Student: The target is a bacterial bacteriocin-protection protein, with this sequence: MTMAPVKRPTLKRAVNPMPANVRAALLQRGLMDAYKARPPYQQNDYLGWIARAKLEATRQKRLDQMLDELAGGTKYMNMAWSGGRK
The starting minibinder is: GPLTPDEAVRRFLDEISSLAEAMKAGKLSREEVKARIERIARRARALADSPEALAARSDELIAKLDPLIDLSGGSEELMYIFAFVSHQIDQQ

In silico complex, binder last:
């Protein structure tokens, strides 16, 4: 049985659009497929986290952390995550 | 005695609200804000074993954490607390 959780209707979070520079970075690192394999809440919350940076240096650090976590496959926002296993 | 999971989530929510109100009132030093955020982080980690209690209050949690993050100027620590709470809720 596919056990993707069937959630009851709840208040949805705002959907965060992907900025062009984030898309370009994912493509340059070959990480777009890894990003799209993440659960929807991780995809959306990464983008919200990056967008909330007030300084460009902070935004770049957050983008780099997302890219490193996607490349490593075992972390989400510094937390251990094993959902990419087969 | 020890708190029930629902009582623990209520205390967590109360601390978030209390910090937001104190920051709006301009009554806290930077060190006091930092200490309060660290306490909120400890309470969040203690709720890792109670994801059902977090999920039961998910709308309220999101509604209170978002404005607190904005009041803090996008605190890195509060963003990680938000990500942690969101992660625990989704595993339900």
């Amino acid at each position: 049985m596919t056990m993707a959780p069937v959630k009851r209707p709840t208040l949805k979070r705002a959907v965060n659009p992907m900025p062009a520079n984030v898309r370009a970075a994912l493509l340059q690192r070959g990480l777009m497929d890894a990003y799209k394999a993440r659960p929807p809440y991780q995809q959306n919350d990464y983008l919200g986290w990056i967008a909330r940076a007030k300084l460009e240096a902070t935004r770049q650090k957050r983008l780099d952390q997302m890219l490193d976590e996607l490349a490593g496959g075992t972390k989400y926002m510094n937390m251990a995550w094993s959902g990419g296993r087969k | 005695g020890p708190l029930t999971p629902d009582e623990a989530v209520r205390r967590f929510l109360d601390e978030i609200s209390s910090l937001a109100e104190a920051m709006k009132a301009g009554k806290l030093s930077r060190e006091e804000v930092k200490a309060r955020i660290e306490r909120i982080a400890r309470r969040a980690r203690a709720l890792a074993d109670s994801p059902e209690a977090l999920a039961a209050r998910s709308d309220e949690l999101i509604a209170k954490l978002d404005p607190l993050i904005d009041l803090s100027g996008g605190s890195e620590e509060l963003m990680y607390i938000f990500a942690f709470v969101s992660h625990q809720i989704d595993q339900q």

Tutor: All structures and binding effects here are computed predictions, not laboratory measurements.

Student: What is the predicted binding consequence of S to E at position 86 of the binder?

Tutor: None. In helix 4, S86 hydrogen-bonds to the target's R13. E86 makes that a salt bridge and touches target Y41 as the pose shifts, but its negative charge lies near target D45, perhaps cancelling the gain. The starting design remains the parent sequence.

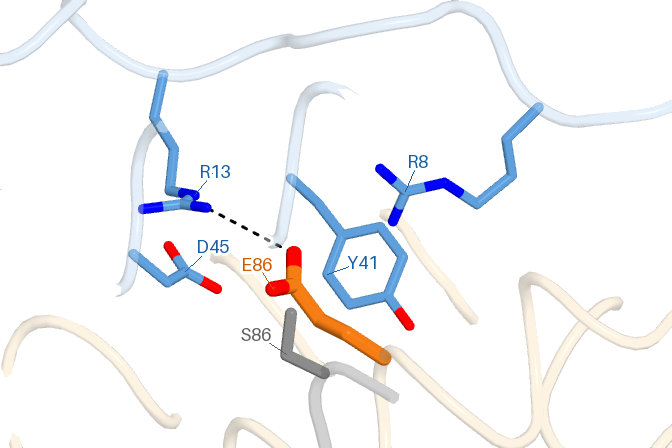
S to E at position 86 near R13, Y41 and D45, with the old side chain gray, the new orange and target residues blue. Only one of the repeated predictions is pictured each time, with dashes for its possible hydrogen bonds; the description keeps to bonds found in a majority of the models.

Student: Which way does predicted binding move with D to L at position 70 and S to Y at position 86?

Tutor: Downward. D70, in helix 3, only grazes target R52, while S86 bonds to R13. With both replaced by larger, greasier residues, no reliable pose emerges, and neither edit can be blamed alone.

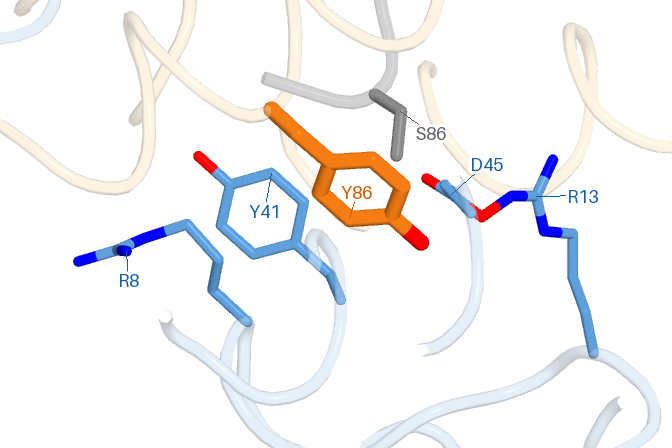
S to Y at position 86, with target R13, Y41 and D45.

Student: Is complex formation predicted to be favoured or disfavoured by F to I at position 84?

Tutor: Disfavoured. F84, in helix 4, rests against the target's M79. The mutant has no dependable pose, so contacts cannot explain the decline.

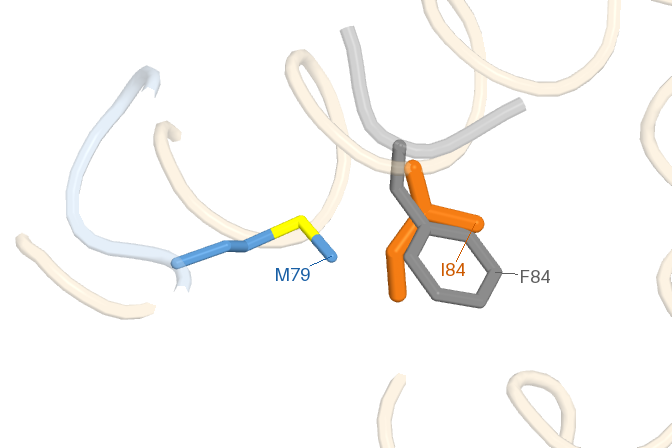
F to I at position 84, beside target M79.

Student: What is the predicted consequence of D to E at position 90?

Tutor: A large improvement. Near the end of helix 4, D90 touches only target Y41. In a shifted pose, E90 also reaches target P9, hydrogen-bonds to the L11 backbone and forms a salt bridge with R13. The extra methylene may supply the reach. Binder H87 also gains contact with target Y76. This mutant becomes the parent sequence.

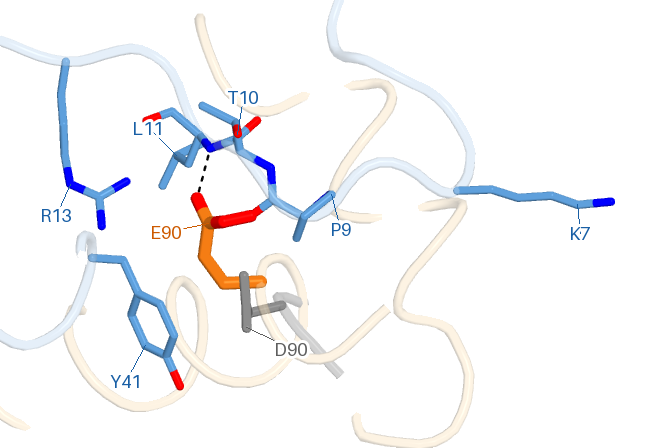
D to E at position 90, with target P9, L11, R13 and Y41.

Student: In which direction does E to Q at position 90 take predicted binding?

Tutor: Downward. The neutral amide keeps only the Y41 contact, and binder S58 and I89 lose touch with target L11. Those losses may account for the decline.

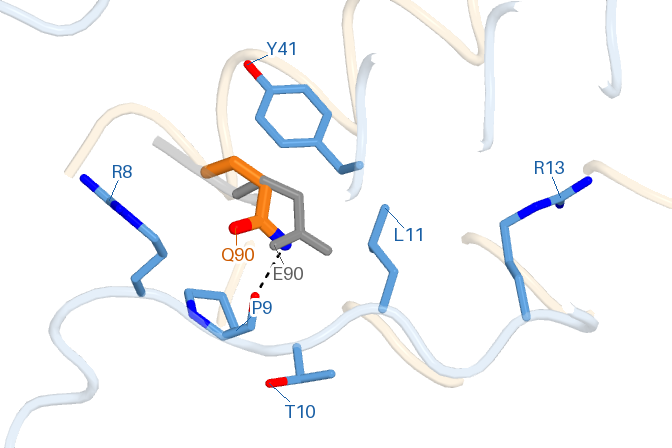
E to Q at position 90, with target P9, L11, R13 and Y41.

Student: Does the model favour or disfavour the complex with E to N at position 90?

Tutor: Neither. N90 also keeps only Y41, so the salt bridge cannot be essential. New contacts, binder I62 with target R13 and binder H87 with target W81, may compensate. The parent sequence keeps E90.

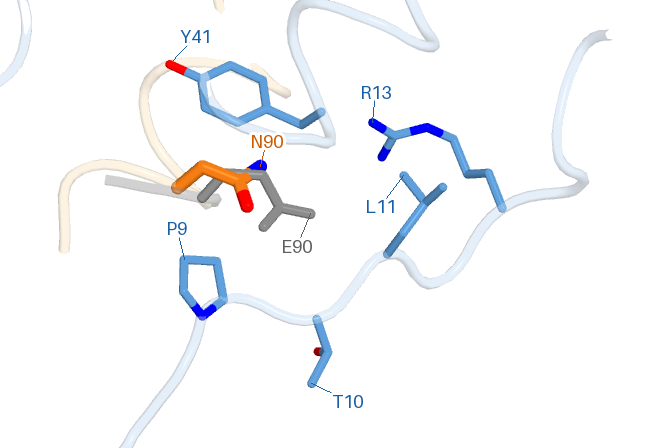
E to N at position 90, with target P9, L11, R13 and Y41.

Student: What is the expected consequence of I to L at position 89 with E to K at position 90?

Tutor: A steep decline. In the parent sequence, I89 lies against target L11 and E90 pairs with R13; the mutant finds no convincing pose. Lysine might repel R13, but the edits are not separated.

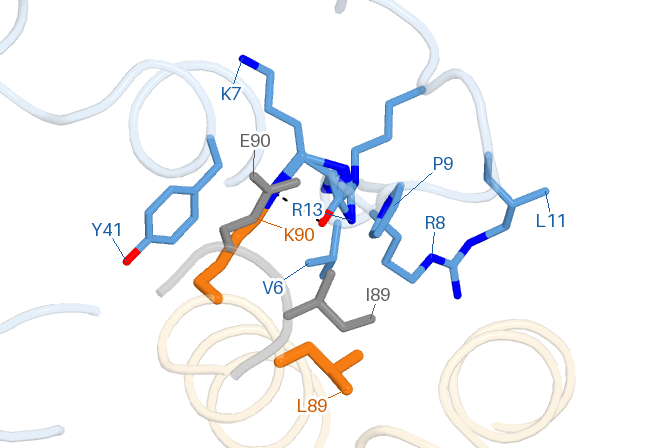
I to L at position 89 and E to K at position 90, near target L11, R13 and Y41.

Student: Which way does predicted binding go with G to L at position 74?

Tutor: Sharply downward. G74, in the loop before helix 4, makes a backbone hydrogen bond with target R62. The mutant lacks a reliable pose, possibly because the loop needs a backbone shape that glycine adopts more easily.

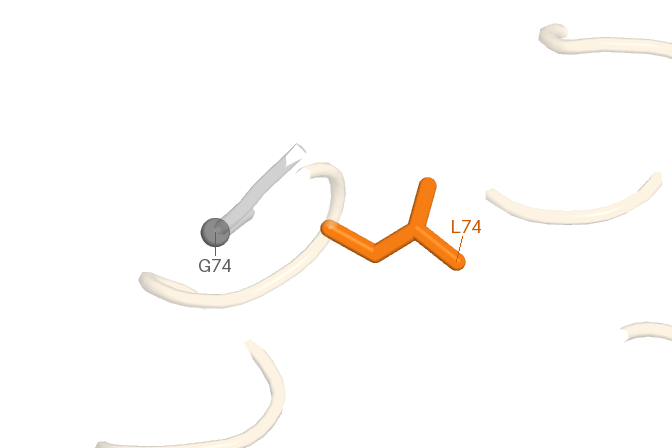
G to L at position 74, with no target residue near enough to draw.

Student: Is the modelled complex favoured or disfavoured by M to F at position 79?

Tutor: Favoured. The binder's M79, in helix 4, sits against target W49 and R52. F79 keeps both and adds R62, and a flat ring plausibly suits tryptophan and arginine neighbours. Elsewhere, binder F82 gains target R13 and D45, though G74 loses its bond to R62. This becomes the parent sequence.

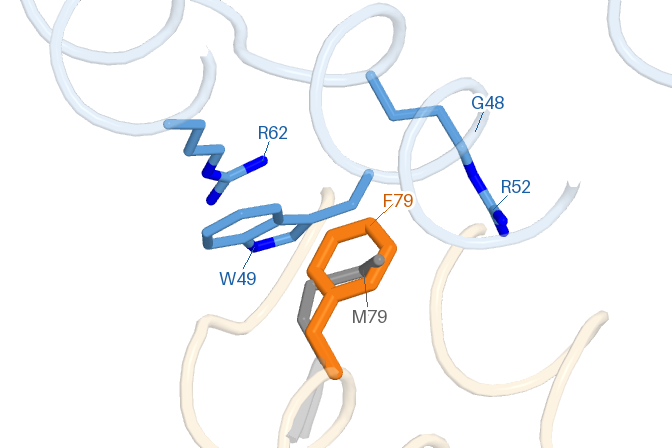
M to F at position 79, with target W49, R52 and R62.

Student: What is the predicted consequence of A to I at position 83 with S to E at position 86?

Tutor: Improvement. In helix 4, A83 touches only target M77, whereas I83 also reaches D45 and Y76, perhaps filling spare room. E86 turns a glancing contact with Y41 into packing, though still near D45. Target R52 trades binder D66 and D70 for G74, S75 and E76. E86 alone made no difference in an earlier parent sequence, but I83 is never isolated, so the pair shares credit. Both carry forward.

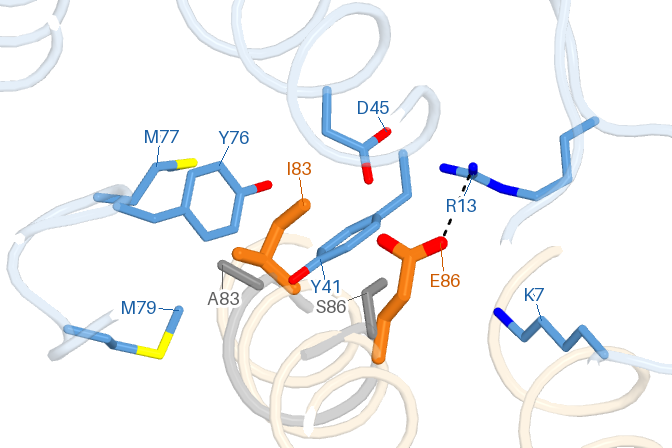
A to I at position 83 and S to E at position 86, with target Y41, D45, Y76 and M77.

Student: In which direction do D to Q at position 59 and E to W at position 76 move predicted binding?

Tutor: Far downward. Position 59, in helix 3, loses contact with target T10. In helix 4, W76 lies against target W49, R52 and R62 but cannot replace E76's salt bridges to those arginines, and binder S75 loses its bond to R52. Lost charge pairing is a plausible cause, though both edits may contribute.

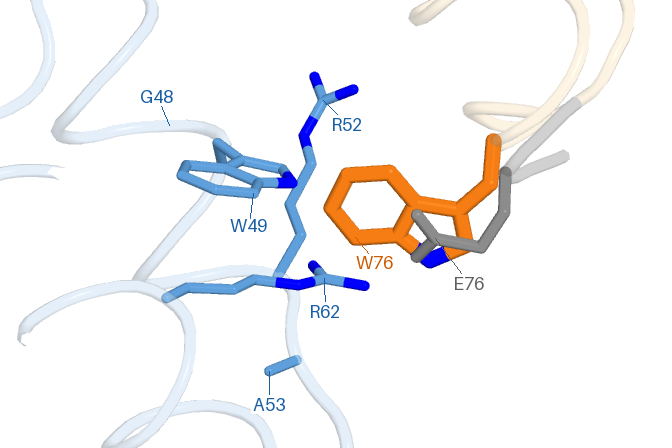
E to W at position 76, with target W49, R52 and R62.

Student: Do predictions favour or disfavour the complex with F to M at position 79 and E to A at position 90?

Tutor: They disfavour it. Position 79 still touches target W49 and R52, and position 90, by now touching only Y41, keeps that contact. However, binder G74, S75 and E76 all lose their bonds to R52. The decline fits the earlier preference for F79, but A90 may share responsibility.

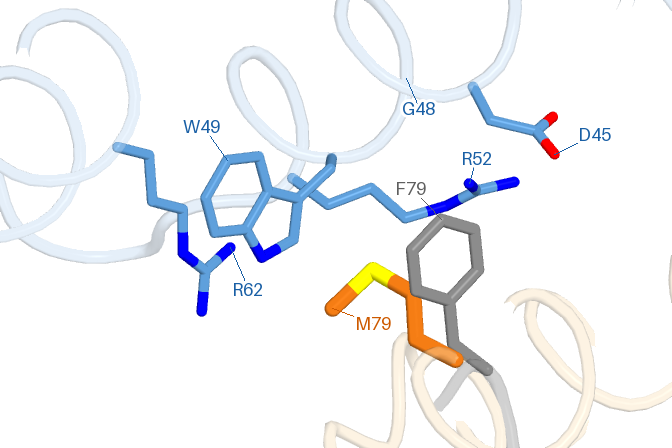
F to M at position 79, with target W49, R52 and R62.

Student: What is the predicted effect of F to G at position 84?

Tutor: None. F84 now only brushes target M79, as does G84, so the ring seems dispensable in this pose. The parent sequence keeps F84.

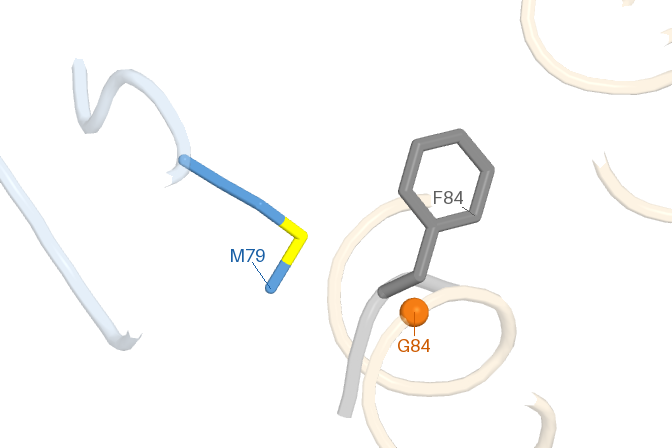
F to G at position 84, beside target M79.

Student: Which way does predicted binding move with K to Y at position 64, D to E at position 66 and P to E at position 67?

Tutor: Upward. None of these helix 3 positions has a lasting target contact in the parent sequence. Afterwards, E66 forms a salt bridge with target R13, while Y64 and E67 still make no consistent contact. The longer acid may help, and replacing proline may steady the helix, but no edit is isolated. All three carry forward.

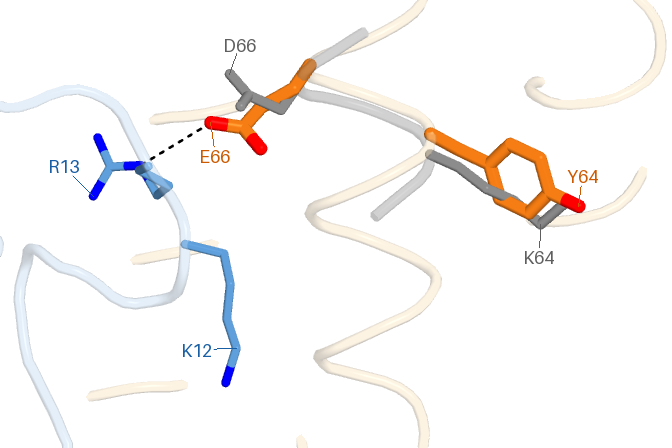
D to E at position 66 and K to Y at position 64, with target K12 and R13.

Student: Is the computed complex favoured or disfavoured by F to W at position 82 and H to F at position 87?

Tutor: Disfavoured. In helix 4, W82 keeps target R13 and adds D45. F87 retains histidine's packing against target Y76, M79 and W81, but loses its hydrogen bonds to Y41 and the A80 backbone. That loss may matter, although W82 could also contribute.

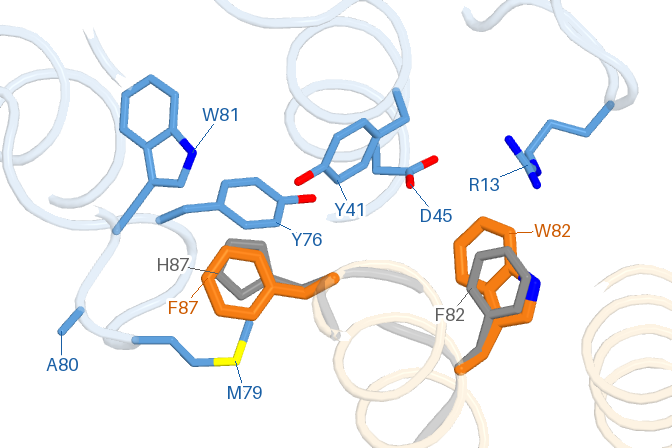
F to W at position 82 and H to F at position 87, with target R13, Y41, Y76, A80 and W81.

Student: What is the expected consequence of S to W at position 75 with Y to I at position 80?

Tutor: A large decline. In the loop, the S75 backbone bonds to target R52, while Y80, in helix 4, both packs against and hydrogen-bonds to target W49. The mutant has no trustworthy pose. Crowding the loop or losing the tyrosine could each be responsible.

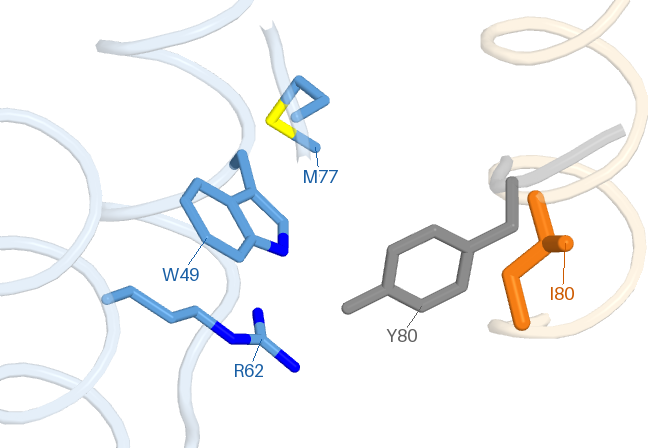
Y to I at position 80, laid onto the earlier design's pose, with target W49, R62 and M77.

Student: Which design comes out best, and what does this target want?

Tutor: The best carries Y64, E66, E67, F79, I83, E86 and E90, and is predicted to bind far better than the start, with a confidently modelled interface. Its sequence is: GPLTPDEAVRRFLDEISSLAEAMKAGKLSREEVKARIERIARRARALADSPEALAARSDELIAYLEELIDLSGGSEELFYIFIFVEHQIEQQ

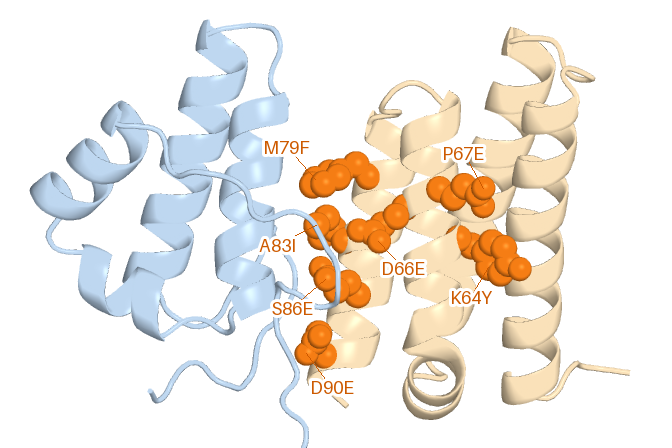
The whole final complex, with the target pale blue, the binder pale orange and side chains differing from the start as orange spheres.

The predictions favour acids facing the target's arginines: binder E66 and E86 at R13, and E76 at R52 and R62, with the G74 and S75 backbone also holding R52. Along helix 4, they favour aromatic F79 and Y80 against target W49, F82 against R13, and hydrophobic I83 against M77. Binder H87 offers both packing and hydrogen bonds around target Y41, Y76 and W81. At position 90, beside Y41, glutamate does well and asparagine about equally.

They disfavour leucine at 74, glutamine at 90 and isoleucine at 84, although glycine at 84 is tolerated in a later parent sequence. On evidence from paired edits only, they also argue against a bulky residue at 75, lysine at 90, and giving up the charge of E76 or the hydrogen bonding of Y80 and H87.